Student: The target is a DUF4259 domain-containing protein from Corynebacterium: MGFWDVGPFDNSAALELVEDLRAGRFSLDVFRFRCAGSAAPDADDAAVVIALNALLTRPEERPAGIGEAELAEIDTAFNRSWLRKQAREILDAEHSSLYAHWEATGEAEEWVRATRGLTRILR

The starting binder is a nanobody: QVQLVESGGGLVQPGGSLRLSCAASGSVSSIYIMGWYRQAPGEQRESVASMIDNGNTLYADSVKGRFTISRDNAKNTVALQMNSLKPEDTAVYYCHANADVGGDDEEYWGQGTQVTVSS

Modelled complex:
Amino acid sequence: MGFWDVGPFDNSAALELVEDLRAGRFSLDVFRFRCAGSAAPDADDAAVVIALNALLTRPEERPAGIGEAELAEIDTAFNRSWLRKQAREILDAEHSSLYAHWEATGEAEEWVRATRGLTRILR
Amino acid sequence: QVQLVESGGGLVQPGGSLRLSCAASGSVSSIYIMGWYRQAPGEQRESVASMIDNGNTLYADSVKGRFTISRDNAKNTVALQMNSLKPEDTAVYYCHANADVGGDDEEYWGQGTQVTVSS
Repeated sequence: MGFWDVGPFDNSAALELVEDLRAGRFSLDVFRFRCAGSAAPDADDAAVVIALNALLTRPEERPAGIGEAELAEIDTAFNRSWLRKQAREILDAEHSSLYAHWEATGEAEEWVRATRGLTRILR
Repeated sequence: QVQLVESGGGLVQPGGSLRLSCAASGSVSSIYIMGWYRQAPGEQRESVASMIDNGNTLYADSVKGRFTISRDNAKNTVALQMNSLKPEDTAVYYCHANADVGGDDEEYWGQGTQVTVSS
């Protein structure tokens, strides 16, 4: 798997999202539509959700090249609401492949603390 | 506290058309996405079409050009016009909505309506 730490950008899926945002290739509407067939996102899609929540809630910690222009179509009230719900489901041990990944490494508690802190404001 | 009621399903021959309708009631001002999913026996539920509250629409590749989602004069009613139907479109079709209820995104599902495309 492309995860090397518990932070929101410490994985390959999040870094790919950042590149797609820089290039104007990412659409949350399309991402959301594609994810709708699953009960919960797979680990890579979950990582994208978490990274998006971090981008919206921590503007001073955004990767280089990601400003308000790159996030303009994403940063809406109902997109924030949707992302918050997805993050809540990702943190639910019964439904999340990403949660299961962190349980297997023994790092679930650390990851939960890091992840809940990033999405709390969107509630 | 949104209820979704589908109608318009049925049996149709290949190449035929059906129009599905979904009416939302209850706290409908909170809805920001309405759309259609389908599930065939033994398969995962898949998204078919959605309408975002800004008017944008999305379609599964398998239905593009054949299906059209629209919002009629009632803001909380969506329809799915299904043309050039194929046996592969046979499924239970579900209306779905995302709503912002008390600051949380909530999902609502209709009971489903059967569409059967059979020669």

Where do they meet?

Tutor: At a mostly helical site formed by two stretches of the target, one including Asp29, Val30, Arg32, Phe33 and Ala36, the other Phe78, Ser81, Trp82 and Lys85. Numbering runs sequentially along each chain, without an antibody scheme. All structures here are computed, and every statement about binding is a prediction from a modeled interface, not a measurement.

The binder's Ser47, Ser50 and Leu58 gather around target Phe33, while its Ile52 meets Asp29 and its Tyr37 meets Ala36. In CDR1, Tyr32 rests on target Phe78 and Ile33 on target Arg32. In CDR3, Asp105 reaches target Ser81 and Trp82.

Student: In CDR3, Gly103 grazes target Ser81, and Asp104 grazes Ser81 and Arg84. What do G103R and D104A do together?

Tutor: This variant is predicted to bind far worse, with no reliable placement on the target. Lost loop flexibility or a more positive charge near target Arg84 could be responsible. The starting design remains the parent, the best design so far, on which each variant is built.

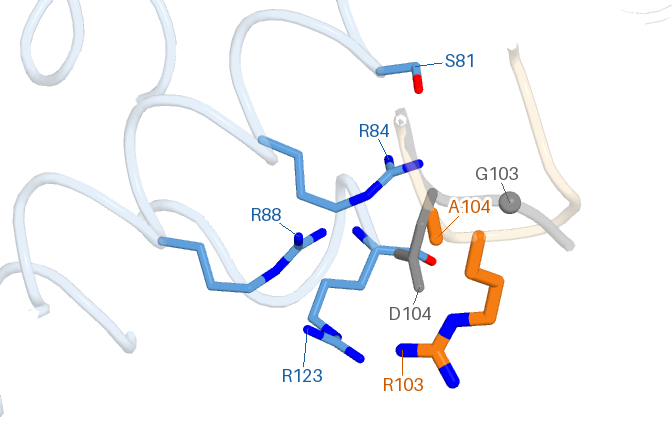
G103R and D104A laid onto the parent's pose, with old side chains gray, new ones orange, and target Ser81, Arg84, Arg88 and Arg123 blue. Only one of the repeated predictions is pictured each time, with dashes for its possible hydrogen bonds; the text goes by what most predictions agree on, which may be fewer bonds.

Student: Binder Asn98, also in CDR3, only brushes target Trp82. How about N98E?

Tutor: Predicted binding is far worse. The substitution adds a negative charge to an already acidic loop, which may matter, but there is no trustworthy pose to show a cause.

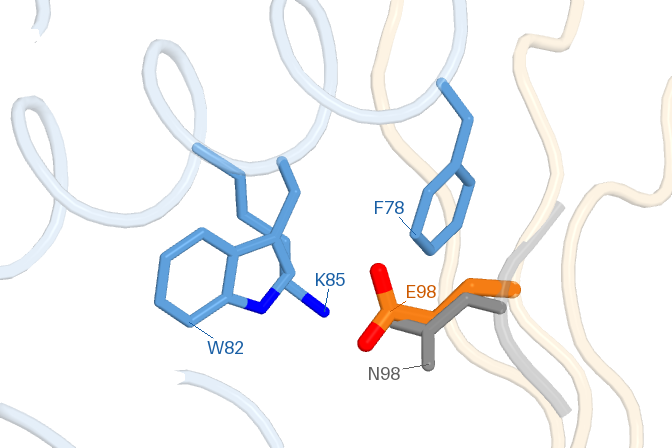
N98E with target Phe78, Trp82 and Lys85.

Student: And I33K, where the binder's isoleucine lies against target Arg32?

Tutor: That is predicted to bind far worse than the parent. Its contacts are uncertain, though a lysine beside an arginine plausibly brings charge repulsion.

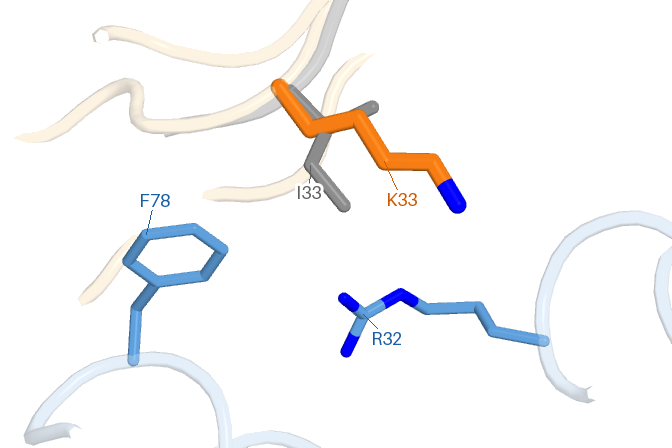
I33K laid onto the parent's pose, with target Arg32 and Phe78.

Student: Suppose N98E comes with D105N. Binder Asn98 skims target Trp82, while Asp105 rests on that ring and makes a backbone hydrogen bond to target Ser81.

Tutor: The pair is predicted to bind better and becomes the parent. Glu98 forms a salt bridge with target Arg32. Asn105 lies against target Phe78 and Trp82, with backbone hydrogen bonds to Ser81 and Lys85. Binder Ile33 loses its contact with Arg32.

Since N98E alone fares badly, context matters. Perhaps removing the charge at 105 lets the loop accommodate one at 98, although the effect of D105N alone is unknown.

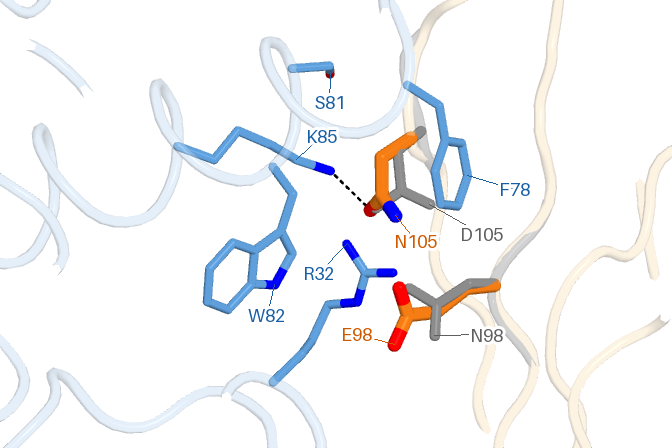
N98E and D105N, with the old binder laid onto the new pose, beside target Arg32, Phe78, Ser81, Trp82 and Lys85.

Student: Binder Asn105 now holds those contacts, and Asp104 lightly touches target Phe78 and Ser81. What about D104N with N105L?

Tutor: This one is predicted to bind worse. Leu105 contacts target Phe78, Ser81, Trp82 and Lys85 but lacks the backbone hydrogen bonds, and Asn104 finds no steady partner. Binder Ile33 and Leu58 gain contacts, yet the Glu98 salt bridge disappears, as do the links from binder Asp100 and Gly103 to target Phe78. The added packing apparently cannot repay those losses.

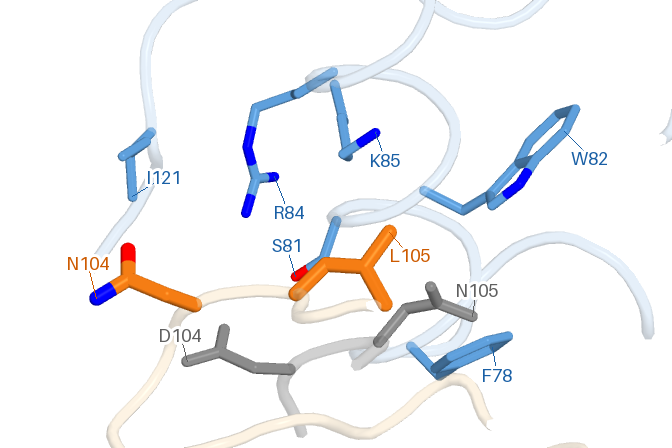
D104N and N105L with target Phe78, Ser81, Trp82, Arg84, Lys85 and Ile121.

Student: Leu58 in CDR2 sits against target Val30 and Phe33. What if L58K accompanies D104A, at that lightly touching CDR3 position?

Tutor: The prediction is far worse binding, without a dependable pose. A charged lysine probably suits that hydrophobic patch poorly, but D104A may contribute too.

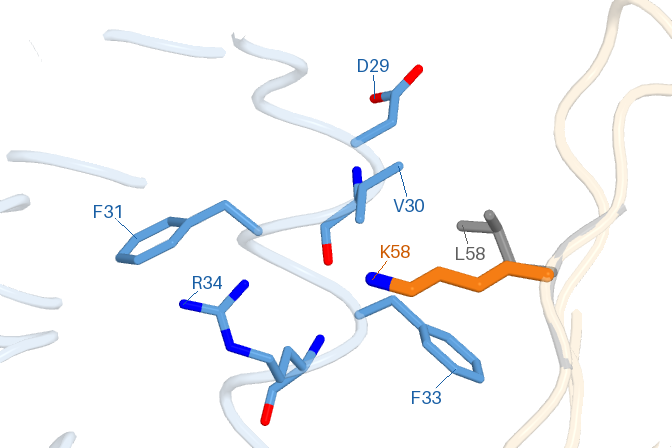
L58K laid onto the parent's pose, with target Asp29, Val30, Phe31, Phe33 and Arg34.

Student: Binder Gly103 shares a backbone-to-backbone hydrogen bond with target Phe78, which Asp104 grazes along with Ser81. How do G103I and D104W fare?

Tutor: Together they are predicted to bind far worse, and the binder's position is unresolved. Glycine permits backbone angles that isoleucine resists, so two bulky neighbors may distort this turn.

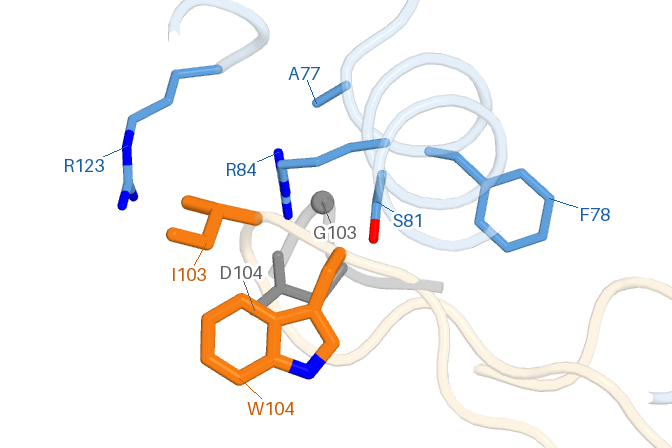
G103I and D104W laid onto the parent's pose, with target Ala77, Phe78, Ser81, Arg84 and Arg123.

Student: Take L58K with N105Y. Leu58 covers target Val30 and Phe33, while Asn105 meets target Phe78, Ser81, Trp82 and Lys85.

Tutor: Binding is expected to be far worse, and no clear arrangement emerges. Because L58K also appears in another poor variant, this says little about an aromatic ring at 105.

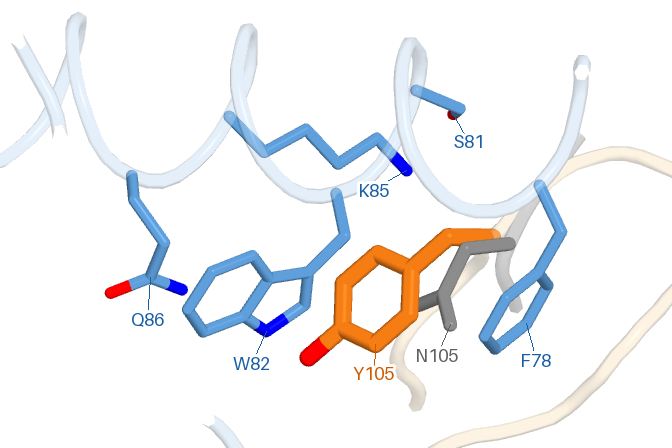
N105Y with target Phe78, Ser81, Trp82, Lys85 and Gln86.

Student: What about the same L58K with Y32F, where the binder's tyrosine leans on target Phe78?

Tutor: Again the variant is predicted to bind far worse, with no credible pose. Y32F removes only a hydroxyl. L58K is the common suspect across these pairs, though none isolates it.

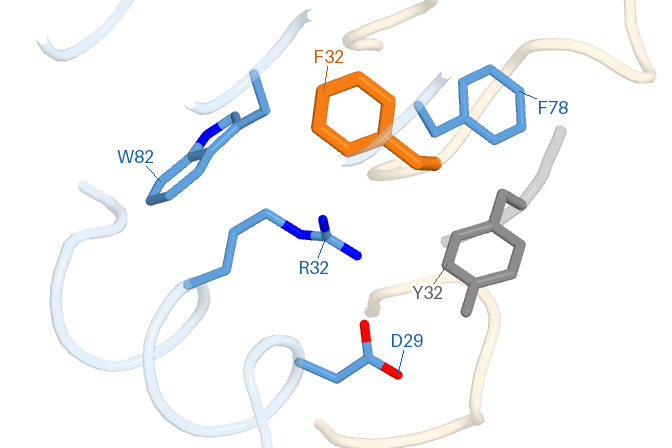
Y32F with target Asp29, Arg32, Phe78 and Trp82.

Student: Ser50 in CDR2 touches target Phe33, and binder Asn105 lies on the helix around target Trp82. What happens with S50P and N105R?

Tutor: Modeled binding is far worse, and the contacts cannot be trusted. Proline could disturb the binder's strand, or arginine could be repelled by target Arg32 and Lys85.

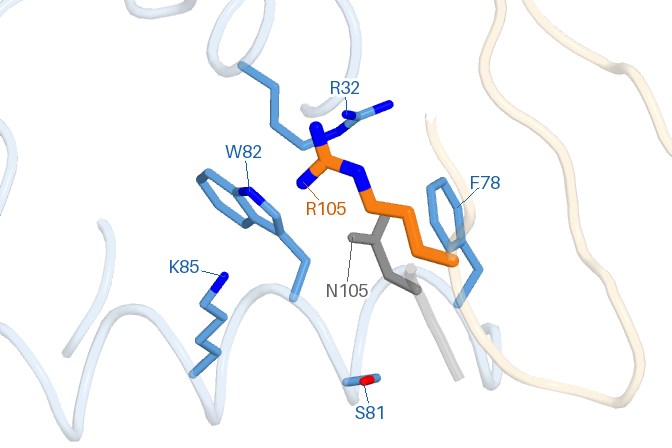
N105R with target Arg32, Phe78, Ser81, Trp82 and Lys85.

Student: And G103M alone, at the glycine bonded to target Phe78's backbone?

Tutor: It is predicted to bind worse. Met103 trades that bond for a backbone hydrogen bond to target Arg84 and contact with Ile121. Binder Ile33 and Leu58 gain contacts, but Glu98 loses its salt bridge and Asp100 leaves target Phe78. This suggests that glycine helps the whole loop sit in its favored position.

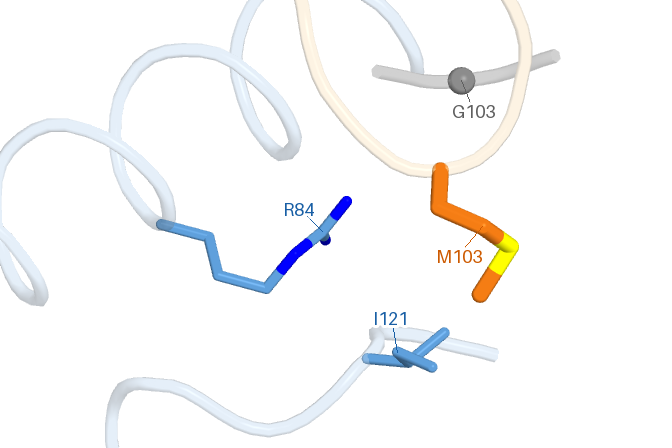
G103M, with the old binder laid onto the new pose, beside target Arg84 and Ile121.

Student: Binder Ser50 rests against target Phe33, and Asp100 in CDR3 against target Phe78. What do S50K and D100T give?

Tutor: They give far worse predicted binding. Lys50 still meets Phe33, but Thr100 hardly reaches Phe78. Binder Leu58 shifts from target Val30 to Asp29, and binder Ile33 picks up Phe78, while the Glu98 salt bridge and Gly103 hydrogen bond vanish. Either substitution might be displacing the interface.

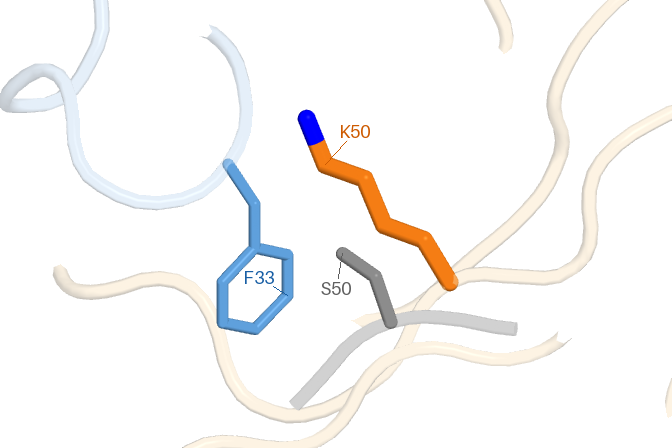
S50K with target Phe33.

Student: Consider Y32W with I52V. Binder Tyr32 contacts target Phe78, and Ile52 in CDR2 contacts target Asp29.

Tutor: That combination is predicted to bind far worse and has no convincing placement. The larger ring may crowd its neighbors, or the shorter valine may lose contact. The two effects cannot be separated.

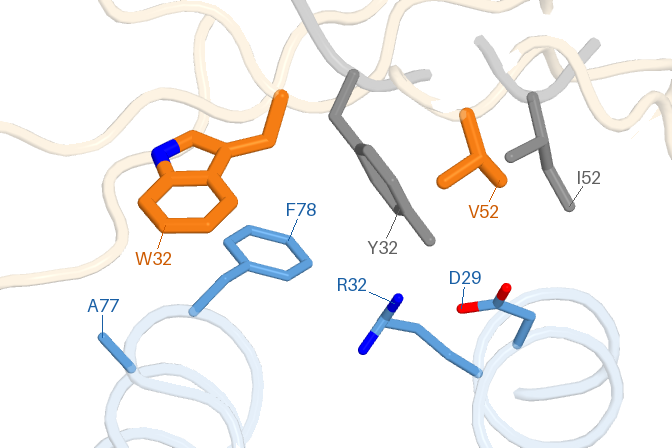
Y32W and I52V with target Asp29, Arg32, Ala77 and Phe78.

Student: What does S50N do by itself, at the serine next to target Phe33?

Tutor: It makes predicted binding far worse, leaving the pose uncertain. Proline, lysine and asparagine are all larger than serine, so tight space beside Phe33 would fit all three results.

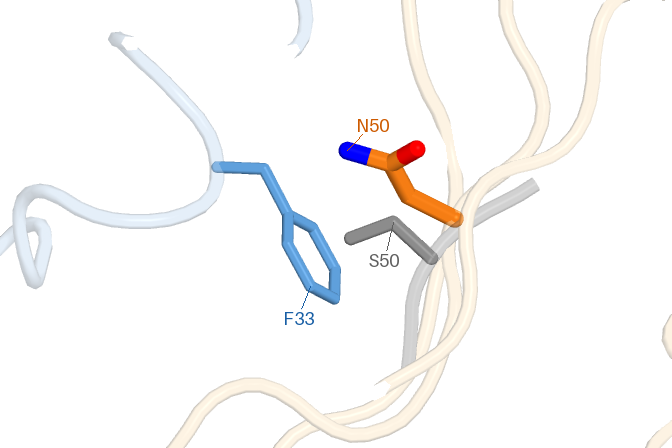
S50N with target Phe33.

Student: And L58A alone, at the leucine lying over target Val30 and Phe33?

Tutor: The alanine variant is predicted to bind far worse, with no settled pose. No charge is added here, so leucine's hydrophobic bulk itself seems to be needed.

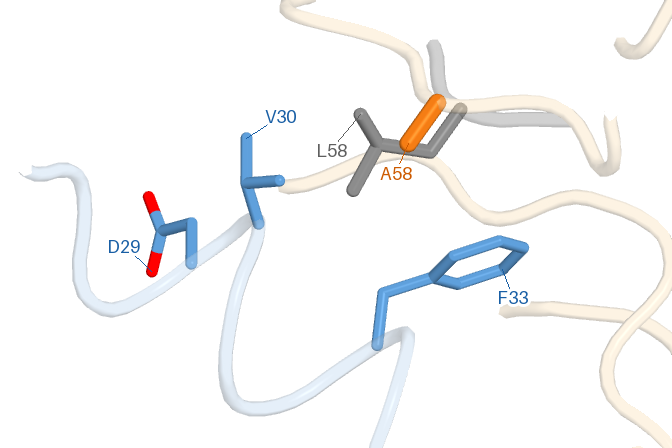
L58A with target Asp29, Val30 and Phe33.

Student: Ala99 in CDR3 makes only glancing contact with target Phe78. What about A99V?

Tutor: It is predicted to bind better, so A99V joins N98E and D105N in the parent. Val99 still only grazes Phe78, and the contacts do not explain the gain. A branched side chain might steady the loop.

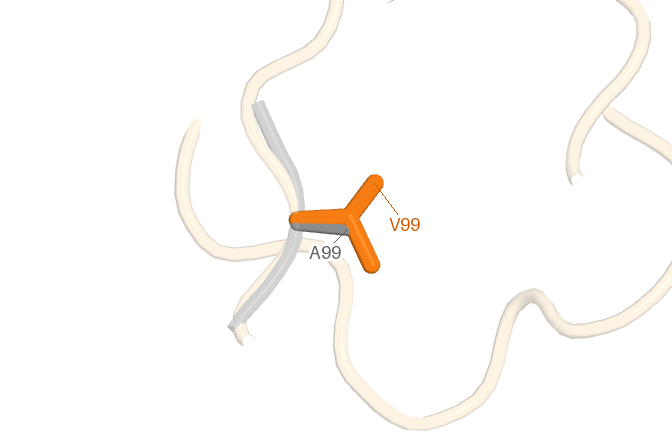
A99V, with no target residue close enough to be drawn.

Student: Tyr59 in CDR2 just brushes target Phe33. Does Y59I matter?

Tutor: Predicted binding is about the same, and the parent keeps tyrosine. Ile59 touches Phe33 just as lightly, which suggests a peripheral position.

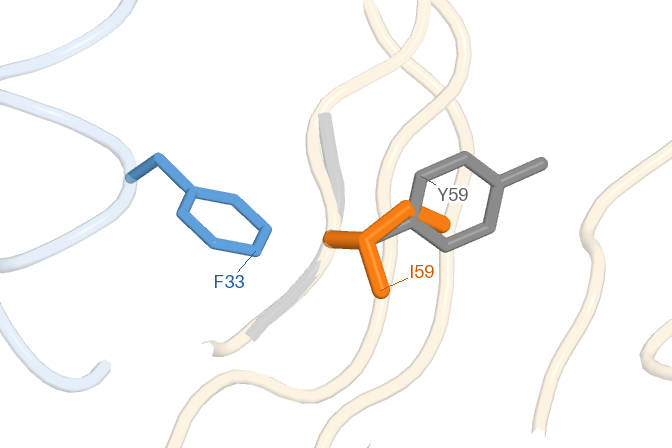
Y59I with target Phe33.

Student: What about S30N with N105W? Ser30 in CDR1 has no steady target contact. In this parent, Asn105 lies against target Phe78, Trp82 and Lys85, with backbone hydrogen bonds to Ser81 and Lys85 and a further hydrogen bond to Lys85.

Tutor: This variant is predicted to bind better, and both substitutions are carried forward. Trp105 spreads across target Phe78, Ser81, Trp82 and Lys85, giving up the further hydrogen bond but keeping the backbone ones. Binder Asp104 gains a hydrogen bond to target Ser81 and a salt bridge with Lys85. Asn30 still has no steady partner, so the broad ring against an aromatic patch is the likelier cause, though no variant isolates it.

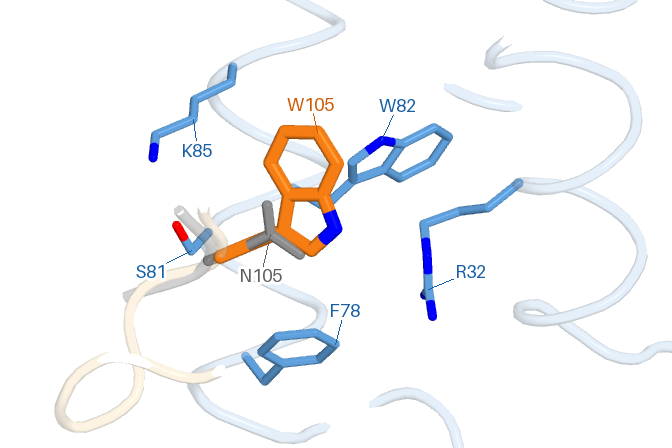
N105W with target Arg32, Phe78, Ser81, Trp82 and Lys85.

Student: Which design is best overall?

Tutor: The one carrying S30N, N98E, A99V and D105W relative to the start. It is predicted to bind far better than the starting design, with a confidently modeled interface: QVQLVESGGGLVQPGGSLRLSCAASGSVSNIYIMGWYRQAPGEQRESVASMIDNGNTLYADSVKGRFTISRDNAKNTVALQMNSLKPEDTAVYYCHAEVDVGGDWEEYWGQGTQVTVSS

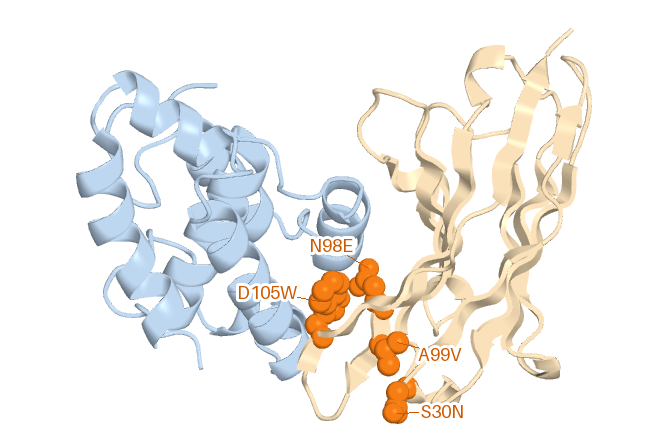
The final complex, with the target pale blue, the binder pale orange, and side chains that differ from the start as orange spheres.

Student: So what does this target want from a binder?

Tutor: Around target Val30 and Phe33, the predictions favor a substantial hydrophobic side chain at binder position 58 and a small one at 50, as leucine and serine provide. Binder Tyr37, Ser47 and Ile52 complete that side, and Tyr32 spans target Asp29 and Phe78, though their individual importance is untested.

In CDR3, they favor Glu98 pairing with target Arg32, seen only with a neutral residue at 105, and Asp104 pairing with target Lys85. They also favor valine at 99, Asp100 against target Phe78, a flexible glycine at 103, and a tryptophan at 105 that covers the target's aromatic patch while preserving the backbone hydrogen bonds.

They argue against enlarging binder positions 50 or 103, shrinking 58, and putting lysine at 33 or, probably, 58. They also disfavor gaining local packing at the cost of CDR3's salt bridge to target Arg32 and its backbone hydrogen bonds.